Questions and answers on a minibinder for a methyltransferase domain

The target is a methyltransferase domain-containing protein from Actinomycetota, and the sequence shown may be one domain of it.

Target sequence: MNQAHLEFLSSDAWHELLRDTIVPYALGAADLGDDLLEIGPGPGKTTELLRARVAALTAVELDELLAAELAERLAGTNVEVVHADATDMPFPDGRFSGAVSFTMLHHVPTGALQDQIFAEVARVLRPGAVFVASDSLASERLESFHEDDIYNPVDPATVESRLVVAGFASADVDVHDYGWCARAVAR

Starting binder sequence: MTKKELIDELEFLMIIYFFVEIKIEIVEASGSDEESEEKIEELEELLEIIEEMIEEIEEELEKQ

Here is the predicted structure of the unmutated complex.
């Protein structure tokens, strides 16, 4: 990686641009409310951006060690990290005002498990709440980078119908050069 | 950067690229005045920088 790009990616200016300008605009049209669920935070890069915008954020992470590391880093903040399987979440129906999933669905080994996650998100969202899901488009290049890992990308042409079958009232899907984004409204 | 760190950064940049594209669409929909056009140009320049970084990470991942 170019040294100037490494410095840019690590800079406070880059983080502030994402936190204050880019992410709020992208998510501002979707009213995610004050009690947000994040599915699969990974190293927590999006978690750090999201927590500035909500009163409470719950992050569900399947990997016990990642969940523990993230919980320790975020201790004392408005973020609760829960070690759980998103196909069977330990939350009551209608708990959350909104939900997000970024760059995690291709790590889910089967379409059936992806659909179980969609159904669980639909269950735990309040009626009328929005789920925003985004992931990269499938490519041979990305597949080659995941040779030692699960790589099961979502075909965006299937997403609208899969979300409705999972229990959402409606979903809109946009596709761009590097990814897709769905916005689904809970019943 | 390790292979895992490079993949994590690549996936993050792809999401940010998409978020910048959403912002361009929102600005386009709200009007076509001079301020909006200048904002879109700045955002398109940002997309080019992110695209360059994505390509650099992909090239680094392909090296043995």
């Amino acid at each position: 990686m170019n040294q100037a790009h490494l410095e840019f990616l690590s800079s406070d200016a880059w983080h502030e641009l994402l936190r204050d300008t880019i992410v709020p605009y992208a998510l501002g049209a979707a009213d995610l409310g004050d009690d947000l669920l994040e599915i699969g935070p990974g190293p927590g890069k999006t978690t750090e951006l999201l927590r500035a915008r909500v009163a409470a954020l719950t992050a569900v992470e399947l990997d016990e060690l990642l969940a523990a590391e993230l919980a320790e880093r975020l201790a004392g903040t408005n973020v609760e990290v829960v070690h759980a399987d998103a196909t069977d979440m330990p939350f009551p129906d209608g708990r959350f005002s909104g939900a997000v999933s970024f760059t995690m669905l291709h790590h889910v080994p089967t379409g059936a498990l992806q659909d179980q996650i969609f159904a669980e998100v639909a269950r735990v969202l309040r009626p009328g709440a929005v789920f925003v899901a985004s992931d990269s488009l499938a490519s041979e290049r990305l597949e080659s980078f995941h040779e030692d890992d699960i790589y099961n990308p979502v075909d965006p042409a299937t997403v609208e119908s899969r979300l409705v079958v999972a229990g959402f009232a409606s979903a809109d899907v946009d596709v761009h050069d590097y990814g897709w984004c769905a916005r689904a409204v809970a019943r | 950067m390790t292979k895992k760190e490079l993949i994590d950064e690549l996936e993050f940049l792809m999401i940010i690229y998409f978020f910048v594209e959403i912002k361009i669409e929102i600005v386009e929909a709200s009007g076509s005045d001079e301020e909006s056009e200048e904002k879109i140009e700045e955002l398109e320049e940002l997309l080019e920088i992110i695209e360059e970084m994505i390509e650099e990470i992909e090239e680094e991942l392909e090296k043995q």

Both the structures and the binding outcomes described here are computed from modeled complexes of target and binder, not measured.

What happens when Leu13Tyr + Glu59Ser is made in the parent sequence, meaning the best design so far, which here is the starting binder? Leu13 lies on the binder's first helix and rests against target Leu9. Glu59, on the second helix, comes only loosely near target Arg141. The double substitution leaves predicted binding about level, so the parent sequence stays as it is. Tyr13 still rests against Leu9, while Ser59 has no lasting contact with the target. Since the old Glu59 contact was weak to begin with, its loss probably costs little.

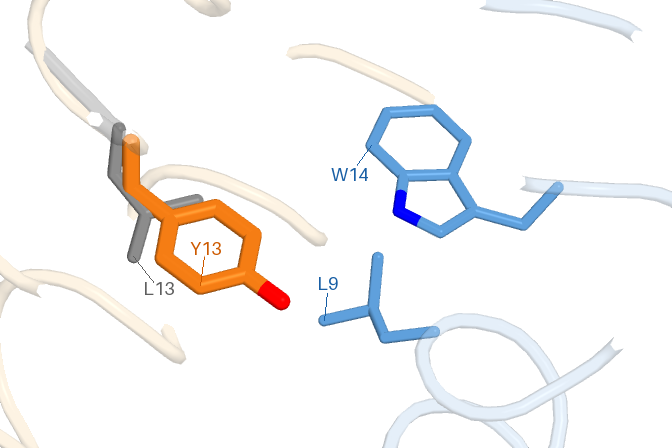
Close-up of Leu13Tyr with target residues Leu9 and Trp14; the old side chain is gray, the new one orange and the target's residues blue. These views use one predicted model apiece and draw its polar contacts as dashes; the description keeps to bonds found in a majority of the models.

What does the next round, Glu21Pro + Glu62Gln, do to the same parent sequence? Glu21, on helix 1, touches target His176 but sits close to the like-charged Asp177. Glu62, near the end of helix 2, forms a salt bridge with target Arg141 and also touches Phe145. The pair is a far poorer predicted binder and is not kept. Pro21 has no steady contact, and Gln62 is only loosely near Arg141 and Phe145. Proline tends to disrupt helices, and glutamine has no charge to offer an arginine, so either change could contribute; the round cannot separate them.

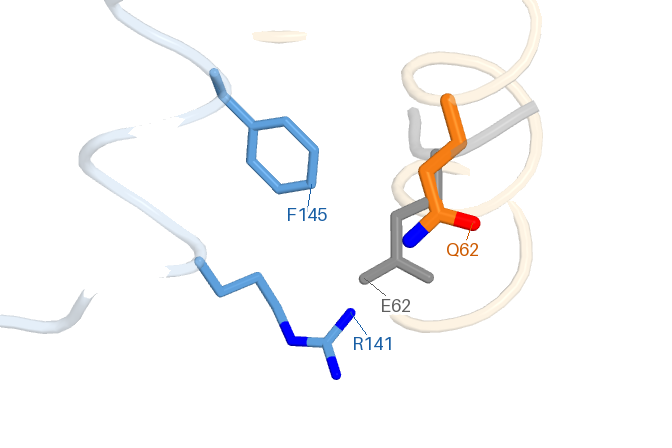
Close-up of Glu62Gln with target residues Arg141 and Phe145.

Can Phe19Tyr + Ile26Ala improve the first helix? Phe19 sits among target Val23, Ala26 and Phe102, a greasy patch, and Ile26 lies against target Tyr25. In silico the new version performs about the same as the parent sequence, which is therefore retained. Tyr19 keeps Ala26 and Phe102, trades Val23 for Ile22, and gains a hydrogen bond to target Ser134. Ala26 still meets Tyr25 despite its smaller size. A likely reading is that tyrosine's ring preserves most of the nonpolar contact, with no clear net benefit from its added hydroxyl.

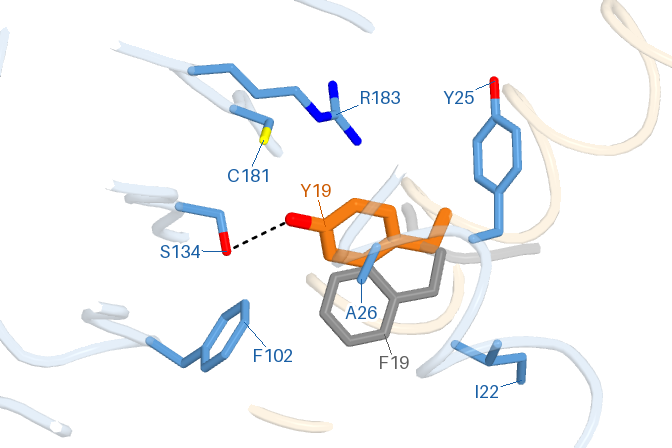
Close-up of Phe19Tyr with target residues Ile22, Tyr25, Ala26, Phe102, Ser134, Cys181 and Arg183.

What if an aromatic residue is placed on each helix, through Glu25Tyr + Leu61Phe? Glu25 is only marginally near target His176, while Leu61, on helix 2, rests on target Phe145. The model makes this pair much less likely to bind, and the parent sequence remains unchanged. Phe61 still meets Phe145, and Tyr25 finds no steady partner. These local contacts do not explain so large a predicted loss, and the blame cannot be assigned to one substitution.

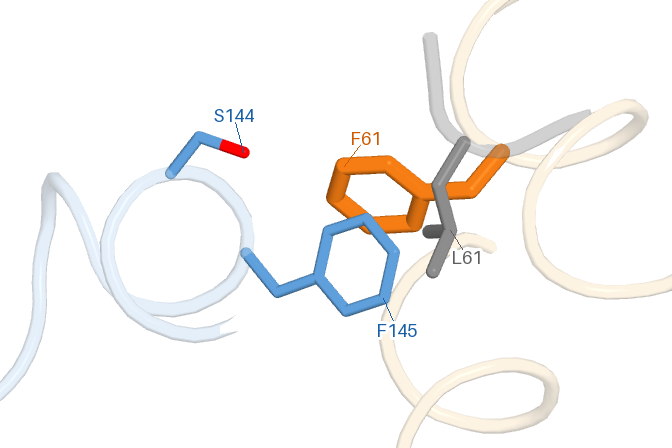
Close-up of Leu61Phe with target residues Ser144 and Phe145.

What does Tyr17Arg do on its own? Tyr17 is on helix 1, with its ring against target Tyr178. The substitution is predicted to strengthen binding, a plain gain, and Arg17 is carried into the parent sequence. Arg17 still lies against Tyr178. Elsewhere, binder Glu11 gains contact with target His106 and a hydrogen bond to His107, although Met14 and Ile54 lose their contacts with Tyr178. The contact at position 17 is much the same before and after, so it does not by itself explain the gain.

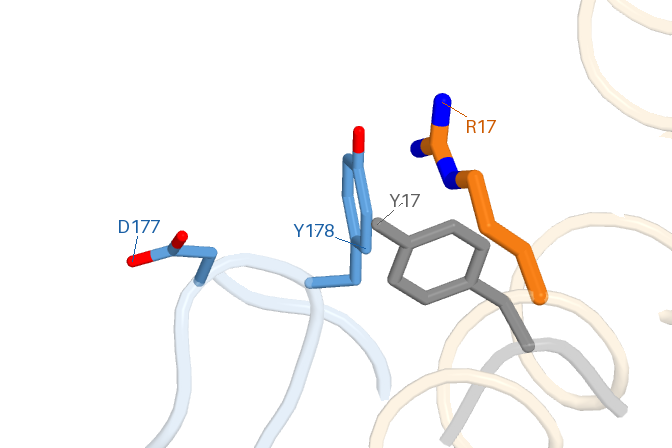
Close-up of Tyr17Arg with target residues Asp177 and Tyr178.

How does the Arg17 parent sequence respond to Ile7Met + Phe12Leu? Ile7, early in helix 1, touches target Phe145. Phe12 fills a space lined by target Leu18, Lys45, Thr46 and Leu49. The result underperforms badly in silico and is dropped. Met7 keeps Phe145, but Leu12 holds on to Lys45 alone. Leucine is smaller than phenylalanine and lacks its ring, which probably leaves this site underfilled. Even so, the two substitutions were made together, so the whole loss cannot be pinned on position 12.

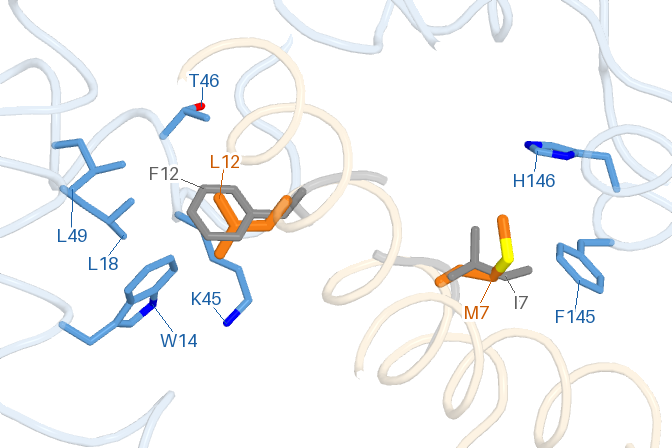
Close-up of Phe12Leu and Ile7Met with target residues Trp14, Leu18, Lys45, Thr46, Leu49, Phe145 and His146.

Does Glu11 need its charge, or would the similarly shaped glutamine in Glu11Gln serve as well? Glu11 faces a cluster of target histidines, with hydrogen bonds to His106, His107 and His146. Changed alone, it gives a much poorer predicted binder, and the parent sequence keeps Glu11. Gln11 retains hydrogen bonds to His106 and His146 but loses the one to His107. The two side chains are close in size, so the likely difference is charge: a negative group can suit histidines better than a neutral one.

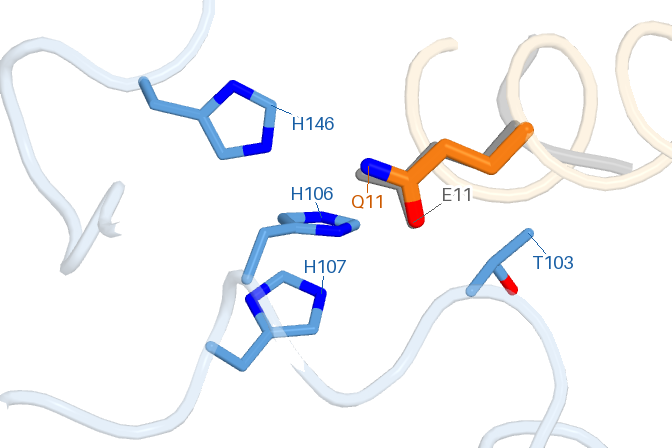
Close-up of Glu11Gln with target residues Thr103, His106, His107 and His146.

What follows from Ile50Thr + Glu51Gln on helix 2? Ile50 rests against target Trp14, and Glu51 makes a hydrogen bond to target Tyr178. Predicted binding is essentially unchanged, and the parent sequence stands. Thr50 is only loosely near Trp14, as is Gln51 near Tyr178. Both contacts weaken without a visible penalty, which suggests that neither carries much of the predicted binding, though offsetting effects within the pair cannot be ruled out.

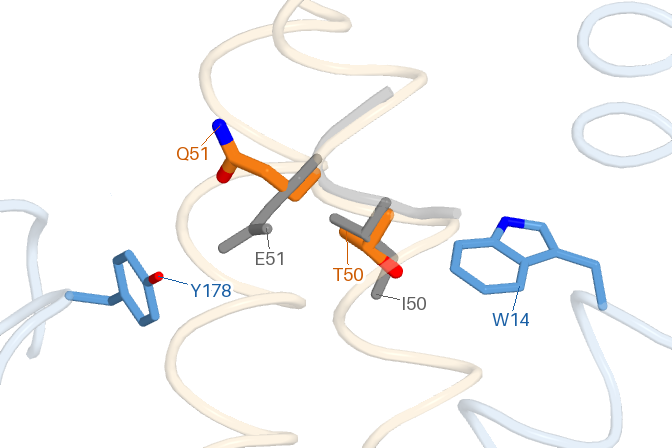
Close-up of Ile50Thr and Glu51Gln with target residues Trp14 and Tyr178.

What if two acidic residues become greasy, as in Glu21Ile + Glu55Met? In the current parent sequence, Glu21 touches His176, Asp177 and Tyr178 of the target and hydrogen-bonds to the backbone of the last two, despite its charge lying near that of Asp177. Glu55, on helix 2, forms a salt bridge with target Arg141. The model predicts a large loss, so neither substitution is adopted. Ile21 touches only His176, and Met55 has no steady contact. Nonpolar side chains cannot replace hydrogen bonds or a salt bridge, a likely cause here, but the two losses come together.

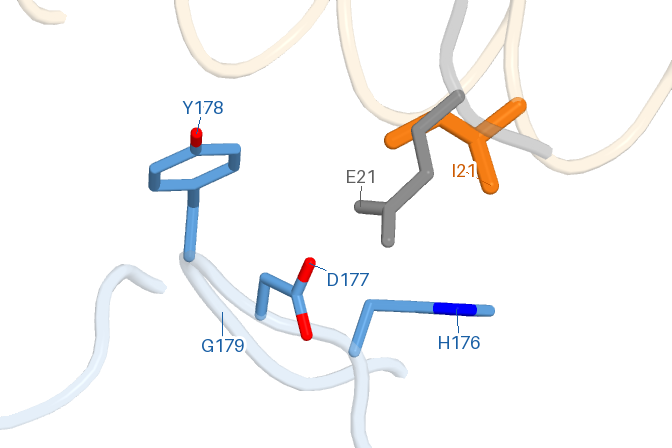
Close-up of Glu21Ile with target residues His176, Asp177, Tyr178 and Gly179.

Can the middle of helix 1 be reshaped with Ile15Leu + Phe18Thr? Ile15 touches target Thr103, Ser134 and Asp135. The large Phe18 spreads over His176, Tyr178, Gly179, Trp180 and Cys181. The new pair outperforms the parent sequence in silico by a plain margin and replaces it. Leu15 now meets Phe102 and Thr103, and the smaller Thr18 keeps only His176. Nearby, binder Ile22 gains contact with target Ala26 and Cys181. Perhaps the smaller residue at 18 relieves crowding and lets its neighbors settle closer, but the round does not show which substitution helps.

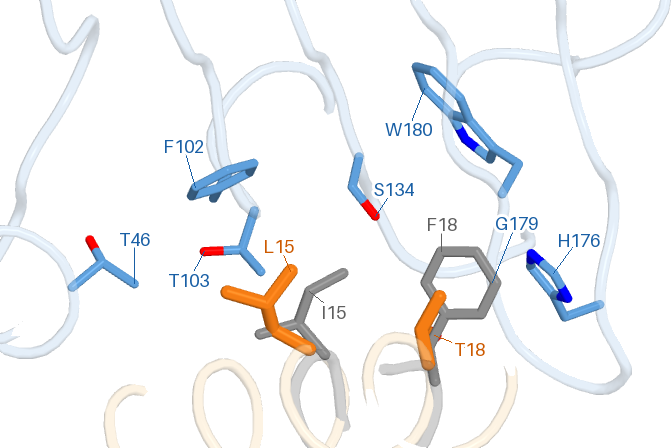
Close-up of Phe18Thr and Ile15Leu with target residues Thr46, Phe102, Thr103, Ser134, His176, Gly179 and Trp180.

With Leu15 and Thr18 in place, what does Leu15His + Glu56Tyr bring? Leu15 lies against Phe102 and Thr103. Glu56, on helix 2, touches target Met1 and His5 and hydrogen-bonds to His5 and to Asn2, including its backbone. The pair is predicted to weaken binding severely, and the parent sequence is left alone. His15 keeps both old contacts and adds a hydrogen bond to Ser134, whereas Tyr56 touches only Asn2. The loss of Glu56's hydrogen bonds is a plausible contributor, though a polar residue at 15 may also be at fault.

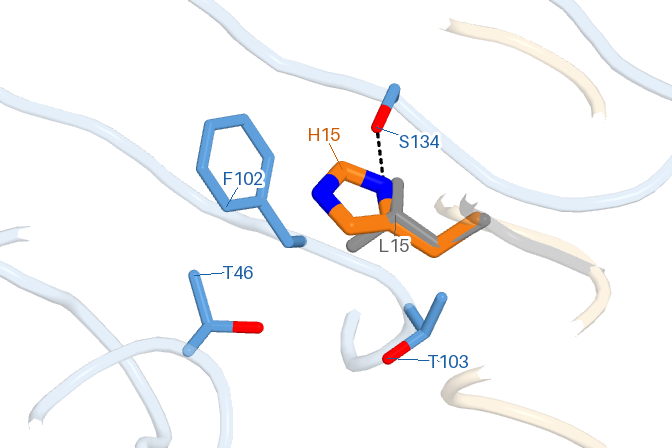
Close-up of Leu15His with target residues Thr46, Phe102, Thr103 and Ser134.

How much do small changes of shape matter in Ile22Leu + Glu58Asp? Ile22, on helix 1, fits against target Ala26, His176 and Cys181. Glu58, on helix 2, touches Phe145 and pairs with Arg141 through a salt bridge. This version is much less likely to bind, by the model, and is set aside. Leu22 loses Ala26 and picks up Asp174. Asp58 keeps the salt bridge, and its backbone hydrogen-bonds to Arg141, but it no longer reaches Phe145. Aspartate's shorter side chain probably explains that lost contact; which substitution drives the overall decline is unclear.

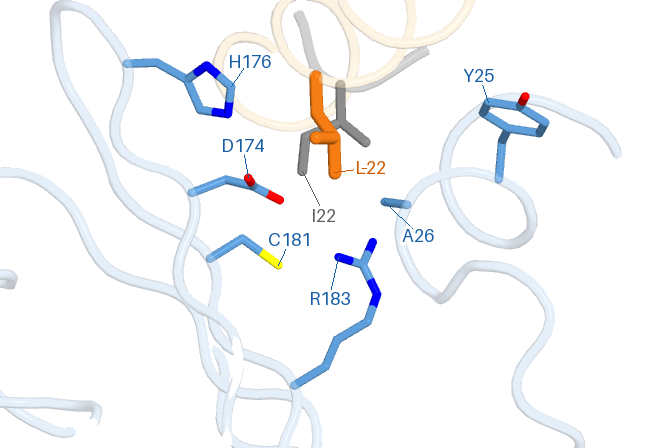
Close-up of Ile22Leu with target residues Tyr25, Ala26, Asp174, His176, Cys181 and Arg183.

What becomes of helix 1 with Arg17His + Lys23Phe? Arg17 lies against target Tyr178, and Lys23 against target Tyr25. The double substitution is a better predicted binder, and both residues enter the parent sequence. His17 retains Tyr178, while Phe23 reaches Thr21 and Ile22 as well as Tyr25. An aromatic, uncharged side chain plausibly suits this largely nonpolar spot better than lysine, although the contribution of His17 cannot be separated.

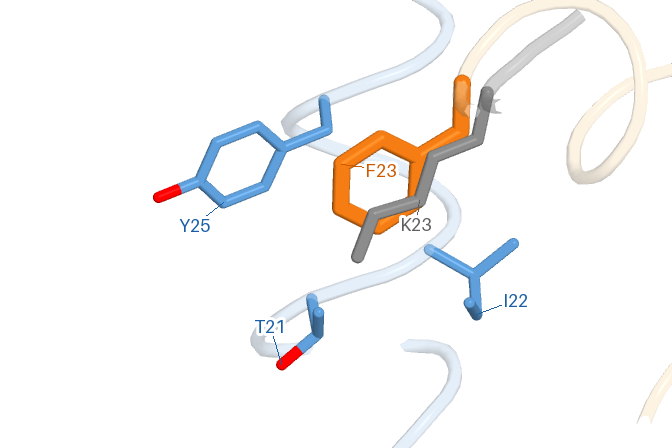
Close-up of Lys23Phe with target residues Thr21, Ile22 and Tyr25.

Does the updated parent sequence gain from Glu21Gln + Ile22Met? Glu21 touches His176 and Asp177 and hydrogen-bonds to the backbone of Asp177, whose own charge it crowds. Ile22 rests on Ala26, His176 and Cys181. The prediction barely moves, and the parent sequence is kept. Gln21 preserves the old contacts and adds a hydrogen bond to Asp177's side chain; Met22 touches the same three residues as before. Retained contacts fit the level outcome, and removing the like charge brings no evident benefit.

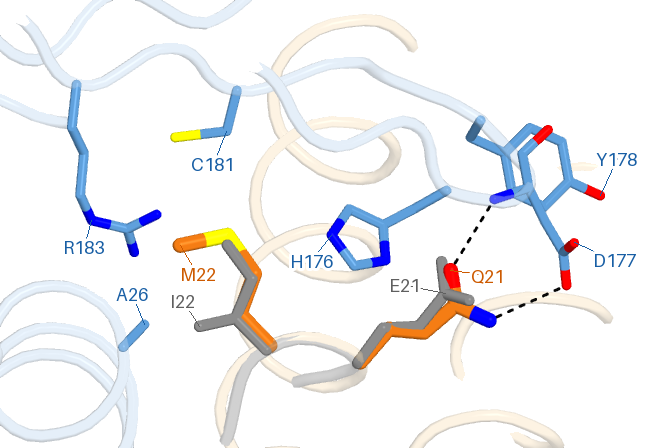
Close-up of Ile22Met and Glu21Gln with target residues Ala26, His176, Asp177, Tyr178, Cys181 and Arg183.

And does Leu10Ile, a simple change of branching, matter? Leu10 is on helix 1, against target Phe145. Predicted binding stays about equal, so Leu10 remains. Ile10 is only loosely near Phe145. The two residues are equally greasy and alike in size, and other binder residues also cover Phe145, which may be why the weaker contact goes unpunished.

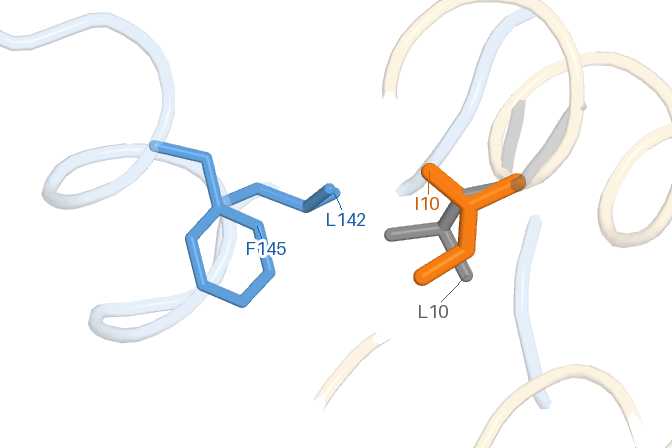
Close-up of Leu10Ile with target residues Leu142 and Phe145.

Which design is the overall best? It is the one carrying Ile15Leu, Tyr17His, Phe18Thr and Lys23Phe relative to the start, and it is a far better predicted binder than the starting design.

Final binder sequence: MTKKELIDELEFLMLIHTFVEIFIEIVEASGSDEESEEKIEELEELLEIIEEMIEEIEEELEKQ

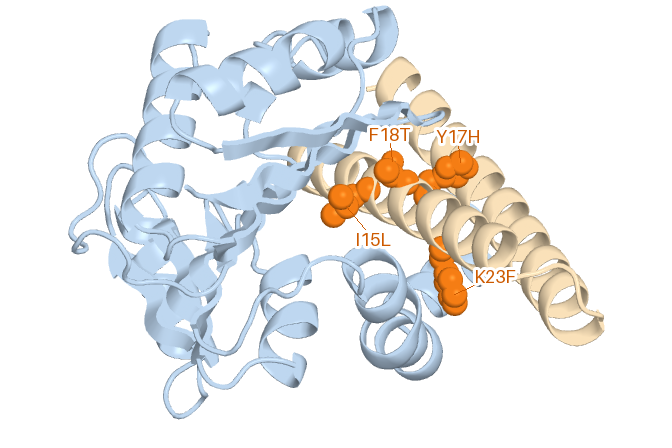
The whole final complex, with the target pale blue, the binder pale orange and the side chains that differ from the start shown as orange spheres.

What, then, does this target want from a binder? The predictions favor a first helix with a greasy face: Phe12 among Leu18, Lys45, Thr46 and Leu49, Leu15 by Phe102 and Thr103, Phe19 by Val23, Ala26 and Phe102, and Phe23 by Thr21, Ile22 and Tyr25. Tyrosine also appears tolerable at 19. Position 18 seems to accept a small residue, and position 17 does well with arginine or histidine beside Tyr178, though several of these changes arrived in pairs.

Acidic residues matter too. Glu11 near the histidines has the clearest support, since glutamine fails there on its own, even though its exact hydrogen bonds shift between models. On helix 2, Glu55, Glu58 and Glu62 surround Arg141, and Glu56 serves Asn2 and His5; keeping them is the cautious choice, because every round that alters one of them loses heavily, always alongside another substitution. At position 21, a polar side chain that can hydrogen-bond near Asp177 looks suitable, while proline and isoleucine appear in poor designs.

The predictions advise against shrinking Phe12, neutralizing Glu11, or giving up the acidic group around Arg141. Positions 10, 13 and 50 look more forgiving, at least for the substitutions tried.